# Side-chain substitutions in a minibinder against a Vibrio DUF3081 protein

The target is a DUF3081 domain-containing protein from Vibrio.

Target sequence: MRKHRLVTRDFLRIFDLVSTQGTNTEGVRELSGIRAWNDYDGYTCWLSYKDLDVTLMFHGNLEVRCEHDDTMNEFYALCESMSLVDSSAE

Starting binder: ESLFSPLRLRRLLRLAERIIAEYADEIERRLDEGGQEAAEEFVKNIRKYAPDDPEFQEVRKNPTVNALFMLILDQVLMRHIAEYRRRKQ

Predicted structure:
Amino acid sequence: MRKHRLVTRDFLRIFDLVSTQGTNTEGVRELSGIRAWNDYDGYTCWLSYKDLDVTLMFHGNLEVRCEHDDTMNEFYALCESMSLVDSSAE
Amino acid sequence: ESLFSPLRLRRLLRLAERIIAEYADEIERRLDEGGQEAAEEFVKNIRKYAPDDPEFQEVRKNPTVNALFMLILDQVLMRHIAEYRRRKQ
């Protein structure tokens, strides 16, 4: 089992930032290499970063798939840096 | 407005409570016939049953707010199921 420290509140904050500030390409939003999209019903949401994939499921469970641990650490560092940035600062 | 503001959370909770209450008989029927998964499937597809609800349609315009709402709706559903099961014992 791959360890991760991402919680649903943080997922939603990242998802919101990428969805509102990111560049839209065919329904996929991208900001700083993080991609965000959702299904038609909106109860499944995805974030991806390089080989990292994070899925928010209906019950609020996060499924994390990542091939390289360095990507996980890089993603956490990126997300921490983004939480220090005003969401309107584009 | 903060994504998790108390006003937004209260509004989403009241909407979820109203929807679960409105469809309580159908949820309970599906629960009896197909268990928790059947009740969850109904709620996952709620857009098919309440397509014209203006408050729900407004929530769907923002994918993050919709995701937050679906999480709240799931919590309200689980509460309803627990209460129903207690009445049936």
């Amino acid at each position: 089992m791959r360890k991760h420290r991402l919680v649903t509140r943080d997922f939603l904050r990242i998802f919101d930032l990428v969805s509102t500030q990111g560049t839209n390409t065919e329904g996929v939003r991208e900001l700083s290499g993080i991609r965000a999209w959702n299904d038609y019903d909106g109860y499944t949401c995805w974030l991806s970063y390089k080989d990292l994939d994070v899925t928010l499921m209906f019950h609020g469970n996060l499924e994390v798939r990542c091939e390289h641990d360095d990507t996980m650490n890089e993603f956490y560092a990126l997300c921490e840096s983004m939480s220090l940035v005003d969401s309107s600062a584009e | 407005e903060s994504l998790f503001s108390p006003l937004r959370l209260r509004r989403l909770l009241r909407l979820a409570e109203r929807i679960i209450a409105e469809y309580a008989d159908e949820i309970e029927r599906r629960l009896d016939e197909g268990g928790q998964e059947a009740a969850e499937e109904f709620v996952k597809n709620i857009r098919k049953y309440a397509p014209d609800d203006p408050e729900f349609q407004e929530v769907r315009k923002n994918p993050t707010v919709n995701a937050l709402f679906m999480l709240i709706l799931d919590q309200v559903l689980m509460r309803h199921i627990a209460e129903y099961r207690r009445r049936k014992q």

All structures and binding effects described here are computed predictions, not measurements.

## Round 1: E40S+R47L+T64Y

In the starting binder, Glu40 hydrogen-bonds to target His59, Arg47 forms a salt bridge with target Asp41, and Thr64 hydrogen-bonds to target Asp16. Predicted affinity decreases sharply, so the starting design stands. The variant cannot be placed reliably, plausibly because these polar pairings are disturbed together.

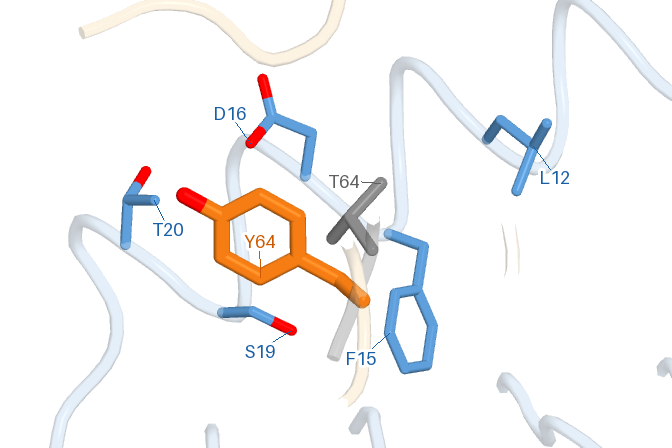
T64Y near target Phe15 and Asp16, with the old side chain gray, the new one orange and target residues blue. Dashes in these pictures mark polar contacts in a single prediction; the discussion ignores those that don't recur across predictions.

## Round 2: F4A+N66I+L71M

Binder Phe4 rests against target Arg9 and Leu12, Asn66 hydrogen-bonds to the backbone of target Asp41, and Leu71 grazes the surface around target Leu56. The set is dropped after a large decrease in predicted affinity. No dependable complex emerges, though losing the aromatic ring and the hydrogen-bonding amide could both contribute.

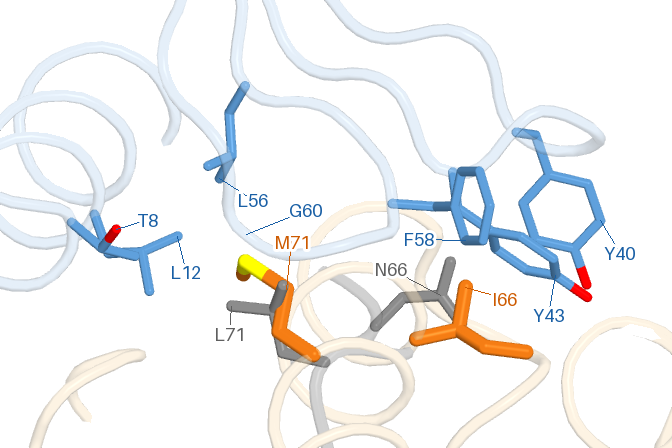
L71M and N66I with target Leu12, Tyr40, Tyr43 and Leu56.

## Round 3: R47Y+P63Q+M70Q

Besides the Arg47 salt bridge, this round alters binder Pro63, which brushes target Phe15 and Asn38, and Met70, which lies against target Tyr43 and Phe58. Predicted affinity decreases steeply, and nothing is kept. Gln63 gains a hydrogen bond to target Asn38, but Tyr47 cannot form the salt bridge, Gln70 loses Phe58, and binder Thr64 loses its bond to Asp16. The losses apparently outweigh the gains.

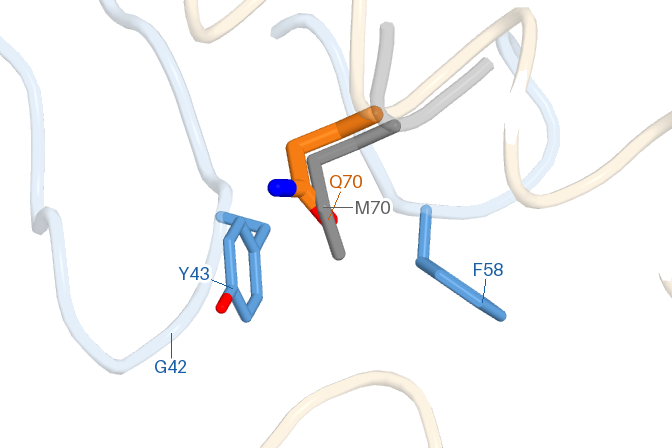
M70Q beside target Tyr43 and Phe58.

## Round 4: F4L+E40A+N66Q

Binder Phe4 covers target Arg9 and Leu12, while Glu40 and Asn66 hydrogen-bond to target His59 and Asp41, respectively. With a large decrease in predicted affinity, the variant is discarded. Leu4 trades target Leu12 for Arg13, and both hydrogen bonds disappear, as does that of binder Thr64. Glutamine retains an amide but may be too long for the backbone contact.

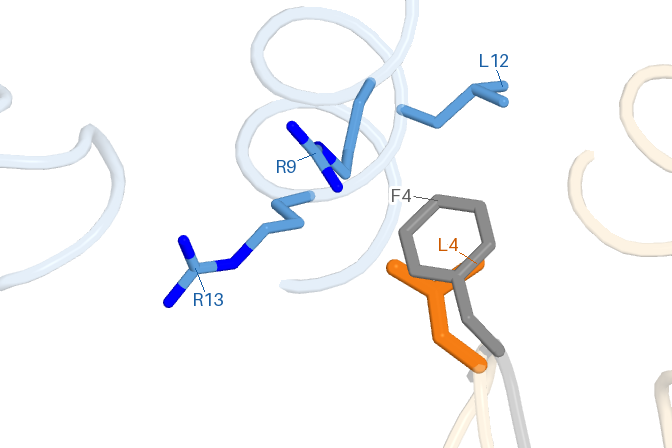
F4L beside target Arg9, Leu12 and Arg13.

## Round 5: F4I+M70Q+D74Q

Binder Phe4 meets target Leu12, Met70 meets target Tyr43 and Phe58, and Asp74 contacts Phe58 and hydrogen-bonds to His59. Predicted affinity decreases greatly, leaving the starting design in place. The binding mode is uncertain; less hydrophobic cover on both target patches is a possible cause.

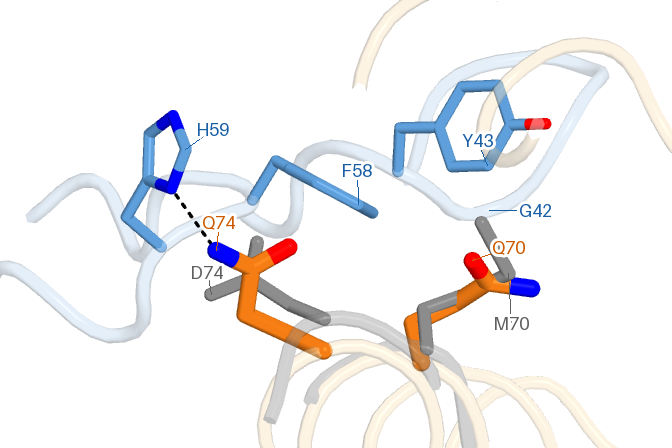
D74Q and M70Q near target Tyr43, Phe58 and His59.

## Round 6: K44E+R47V+L71Y

Binder Lys44 lies along target Tyr43 and Phe58, Arg47 pairs with target Asp41, and Leu71 sits lightly near target Leu56. These substitutions are rejected, as predicted affinity decreases sharply. No reliable placement is found. Removing positive charge and adding a carboxylate near the acidic Asp41 may be unfavorable, and tyrosine may crowd position 71.

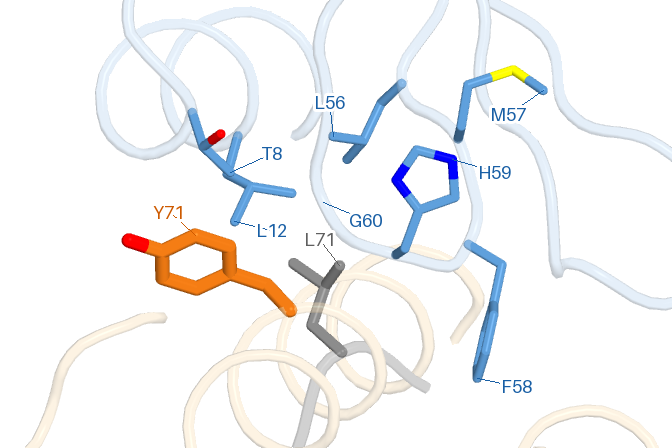
L71Y among target Leu12, Leu56 and Phe58.

## Round 7: R47K+L71E+M78A

Binder Arg47 contacts target Tyr40 and Asp41, Leu71 skims target Leu12 and Leu56, and Met78 just reaches target His59. A large decrease in predicted affinity rules out the set. The complex is poorly defined. Lysine preserves the charge at 47, but Glu71 would bring a carboxylate into largely nonpolar surroundings, a likely cost.

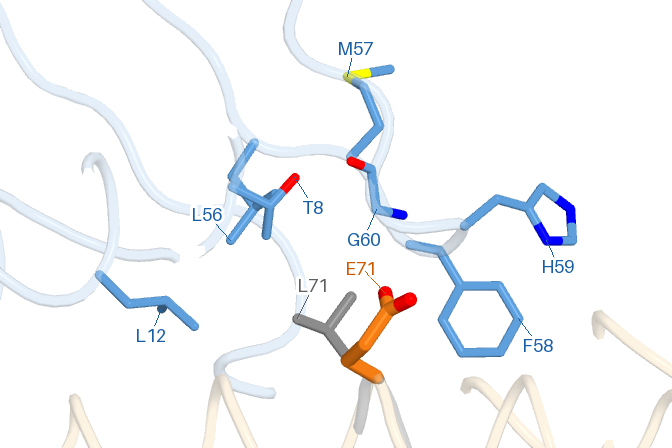
L71E overlaid on the earlier design's pose, near target Leu12, Leu56 and Phe58.

## Round 8: E22Q+E40D+D74S

Binder Glu22, in helix 1, has no persistent target contact. Glu40 and Asp74 both touch target Phe58 and hydrogen-bond to His59. Predicted affinity increases, and the variant becomes the best design so far.

Asp40 keeps its hydrogen bond, while Ser74 keeps only the packing. Binder Met78 now settles against His59, although Met70 leaves Phe58. Shorter side chains, with less negative charge around the histidine, may fit this patch better, but no substitution is tested alone.

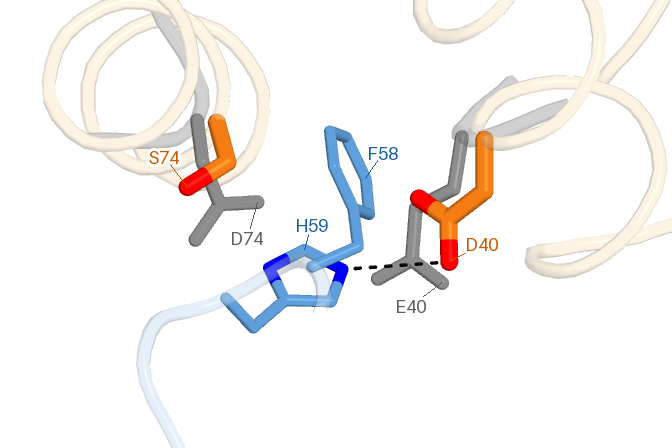
E40D and D74S beside target Phe58 and His59.

## Round 9: K44R+R47A+N66L

Binder Lys44 contacts target Tyr43 and Phe58, while Arg47 and Asn66 both engage target Asp41. Predicted affinity decreases relative to the round 8 design, which is retained. Arg44 keeps only Phe58, and Ala47 and Leu66 make no lasting contact. Their nonpolar side chains cannot hydrogen-bond to the target loop, which probably explains the result.

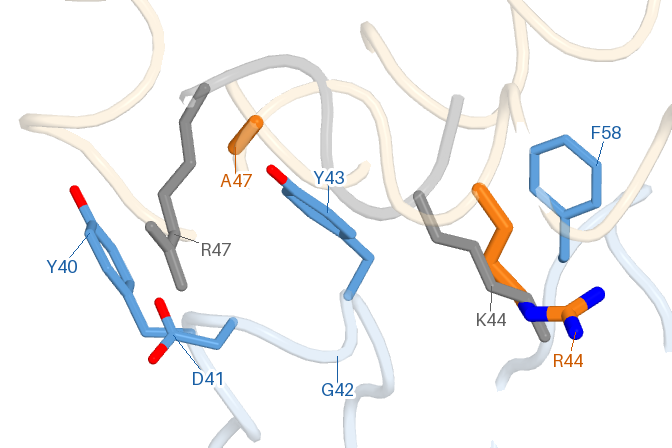
K44R and R47A near target Tyr40, Asp41, Tyr43 and Phe58.

## Round 10: F4D+P63A+A67V

Binder Phe4 now spans target Arg9, Leu12 and Arg13. Pro63 lightly touches target Phe15 and Asn38, and Ala67 does the same with Leu12, Gly42 and Cys45. The variant is set aside because predicted affinity decreases steeply. Asp4 disengages, and Ala63 remains marginal. Val67 presses against Cys45, but binder Leu71 loses target Leu56, suggesting that the added bulk disturbs nearby packing.

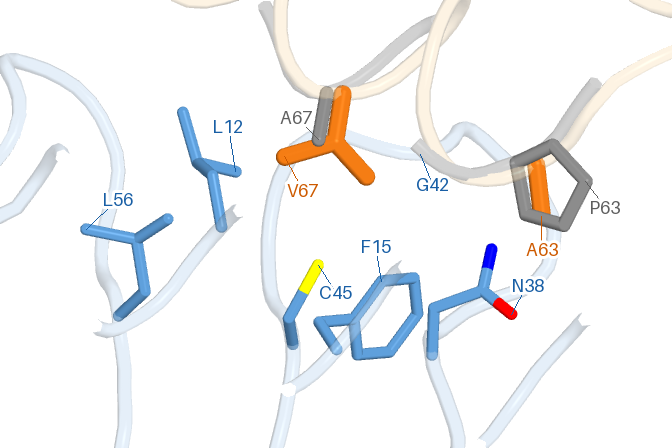
A67V and P63A near target Leu12, Phe15, Asn38 and Cys45.

## Round 11: L7R+N45G+Q75E

Binder Leu7 and Gln75 make no sustained target contact, and Asn45 only grazes target Asp41. Predicted affinity increases, so all three substitutions are carried forward. The new residues are similarly peripheral, but binder Leu77 gains contact with target Phe58. The effect may be indirect, since the substituted residues' own contacts do not explain it.

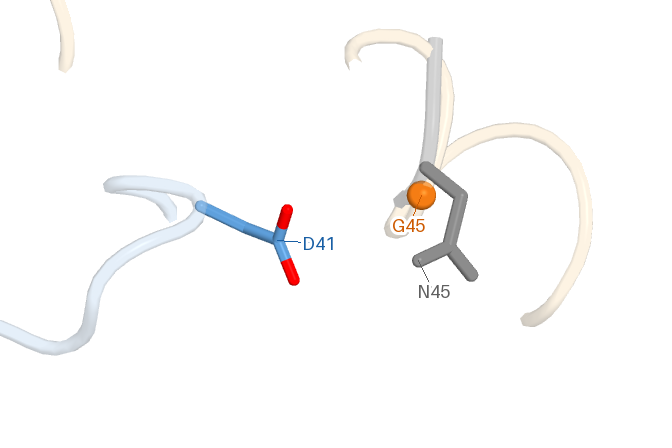
N45G near target Asp41.

## Round 12: D40E+A67V+L77E

Binder Asp40 hydrogen-bonds to target His59, Ala67 lies close to target Leu12 and Cys45, and Leu77 touches target Phe58. Against the round 11 design, predicted affinity decreases sharply, and the set is dropped. Glu40 preserves the hydrogen bond, but Glu77 leaves Phe58, and binder Ser74 and Met78 lose His59. Val67 again gains packing while binder Leu71 loses Leu56. Crowding at 67 and charge at 77 are both plausible causes.

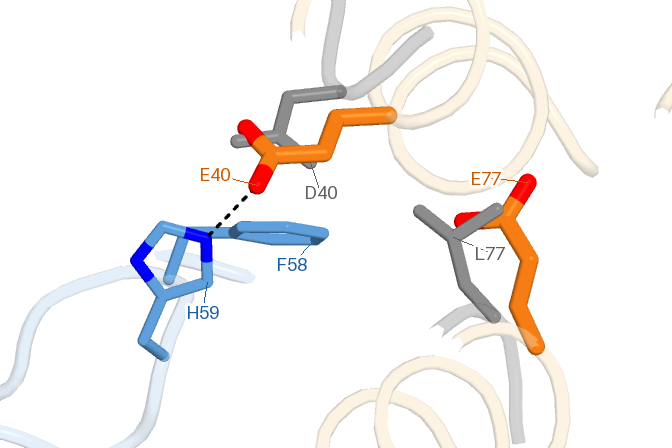
D40E and L77E near target Phe58 and His59.

## Round 13: R60K+M70V+M78Q

Binder Arg60, in helix 3, hydrogen-bonds to the backbone of target Tyr40 and Asp41. Met70 contacts target Tyr43, and Met78 contacts His59. Predicted affinity decreases, and the round 11 design stays. Val70 adds Phe58, but Lys60 and Gln78 disengage and the binder's Arg47 salt bridge breaks. Lysine lacks the broad guanidinium group that may hold this target loop in place.

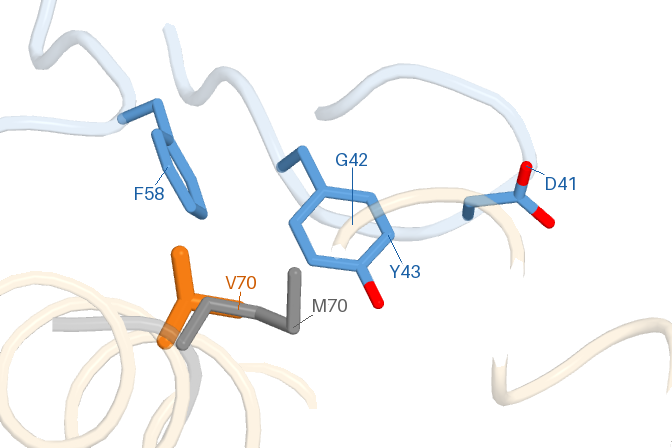
M70V near target Tyr43 and Phe58.

## Round 14: S2P+P51K+R79A

Binder Ser2 and Pro51 lie in loops and Arg79 in helix 4, none in regular contact with the target. An increase in predicted affinity makes this the best design so far. The replacements add no contact, and binder Asn66 loses its hydrogen bond to target Asp41. The contacts therefore leave the gain unexplained.

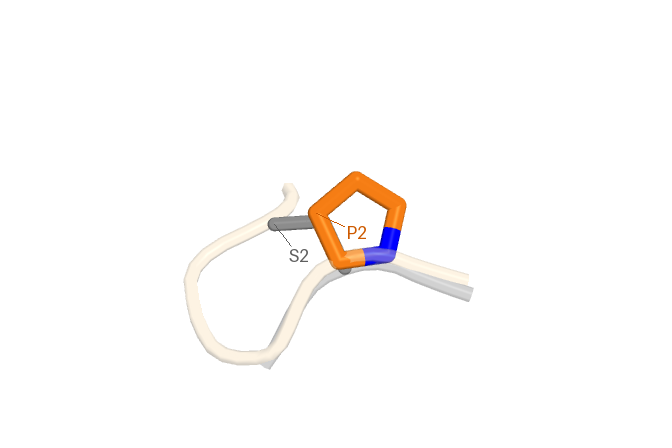
S2P, with no target residue close enough to draw.

## Round 15: F4L+A67V+S74N

Binder Phe4 covers target Arg9, Leu12 and Arg13, Ala67 sits near target Cys45, and Ser74 touches target Phe58 and His59. Predicted affinity decreases greatly from the round 14 design, which is kept. Leu4 again misses Leu12, and Asn74 loses His59. Binder Leu71 leaves target Leu56, as in every variant containing Val67, suggesting that position 67 has little spare room.

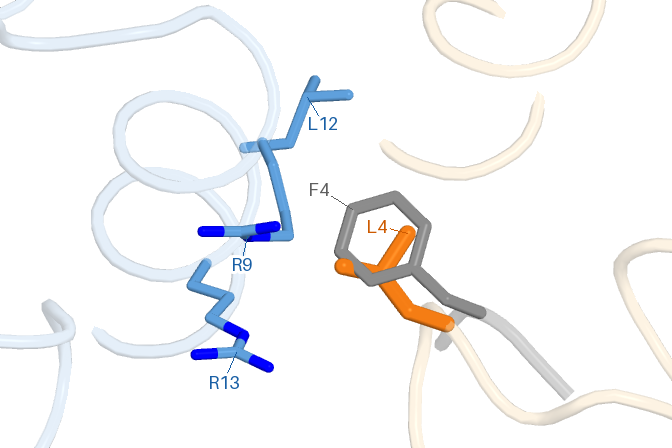
F4L against target Arg9, Leu12 and Arg13.

## Round 16: F4D+P63F+L68V

Binder Phe4 lies across the target helix at Leu12, while Pro63 and Leu68 only brush target Phe15 and Leu12, respectively. The decrease in predicted affinity is large, and the substitutions are discarded. Asp4 forms a salt bridge with target Arg9, Phe63 meets Phe15, and Val68 closes on Leu12. These additions apparently cannot replace the ring at position 4.

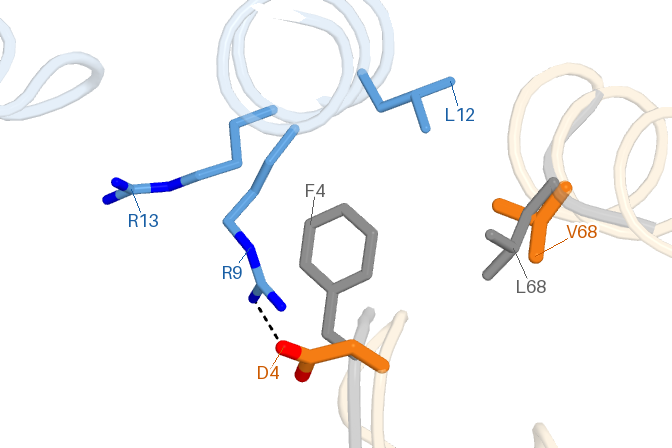
F4D and L68V near target Arg9, Leu12 and Arg13.

## Round 17: F4W+T64M+S74D

Binder Phe4 contacts target Leu12 and its flanking arginines, Thr64 touches target Phe15 and hydrogen-bonds to Asp16, and Ser74 adjoins target His59. Predicted affinity decreases sharply, so none is adopted. The variant has no well-defined bound position. Tryptophan may be too large, methionine lacks the hydroxyl, and Asp74 reverses part of round 8.

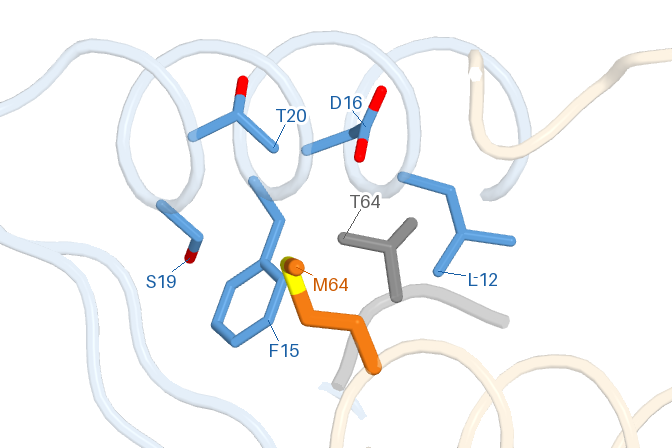
T64M near target Phe15, Asp16 and Ser19.

## Round 18: G45S+T64I+L68E

Binder Gly45 and Leu68 make glancing contact with target Asp41 and Leu12, respectively, and Thr64 hydrogen-bonds to target Asp16. A steep decrease in predicted affinity leaves the round 14 design ahead. Ser45 and Glu68 make no stable contact, and Ile64 touches Leu12 and Asp16 without a hydrogen bond. Isoleucine is branched like threonine, so the missing hydroxyl may matter, as may the new charge at 68.

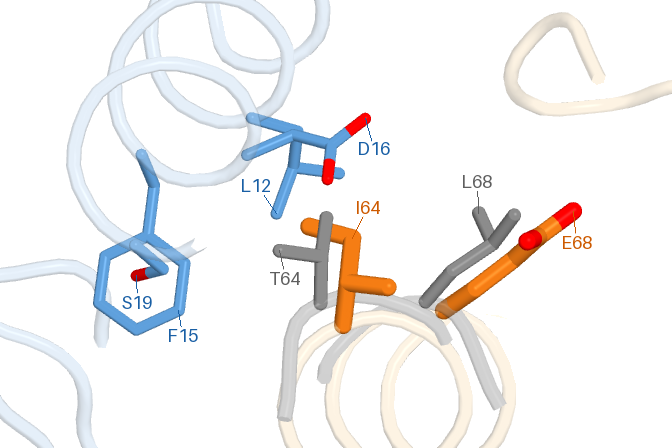
T64I and L68E near target Leu12, Phe15 and Asp16.

## Round 19: R7L+Y23N+R47H

Binder Arg7 and Tyr23 lack steady contacts, while Arg47 rests on target Tyr40 and pairs with Asp41. Predicted affinity decreases greatly, and the set is rejected. Leu7 and Asn23 remain uninvolved, and His47, shorter and mostly neutral, forms no salt bridge. Binder Asp40 also loses target His59, and Arg60 its bond to Tyr40, suggesting that the disruption spreads.

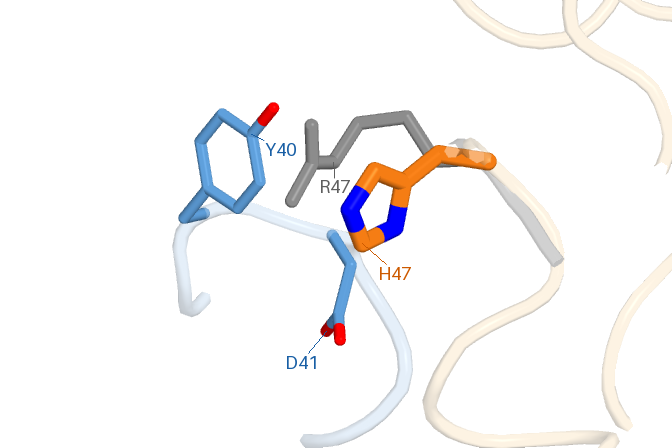
R47H beside target Tyr40 and Asp41.

## Final design

The round 14 design is the best overall, with a confidently modelled interface and a large increase in predicted affinity over the start. It carries S2P+L7R+E22Q+E40D+N45G+P51K+D74S+Q75E+R79A.

Final binder: EPLFSPRRLRRLLRLAERIIAQYADEIERRLDEGGQEAADEFVKGIRKYAKDDPEFQEVRKNPTVNALFMLILSEVLMAHIAEYRRRKQ

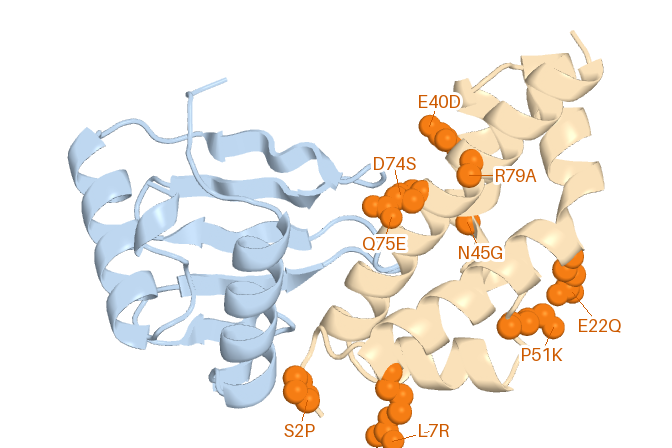
The final complex, with the target pale blue, the binder pale orange and side chains that differ from the start as orange spheres.

## What the predictions favor

Because substitutions always come in sets, these preferences are inferences. On the target helix, the predictions favor binder Phe4 and Leu3 over target Leu12, and the hydroxyl of binder Thr64 at target Asp16. The target's Tyr40–Asp41 loop favors arginine at binder positions 47 and 60, for a salt bridge and backbone hydrogen bonds, respectively.

Around target Tyr43, Phe58 and His59, the favored binder has a hydrogen-bonding Asp40, a small Ser74, and aliphatic surface from Val43, Lys44, Met70, Leu77 and Met78. A small Ala67 appears to let binder Leu71 reach target Leu56.

The predictions argue against replacing binder Phe4, Arg47, Arg60 or Thr64, even with similar residues, against valine at 67, and against glutamate at 68, 71 or 77.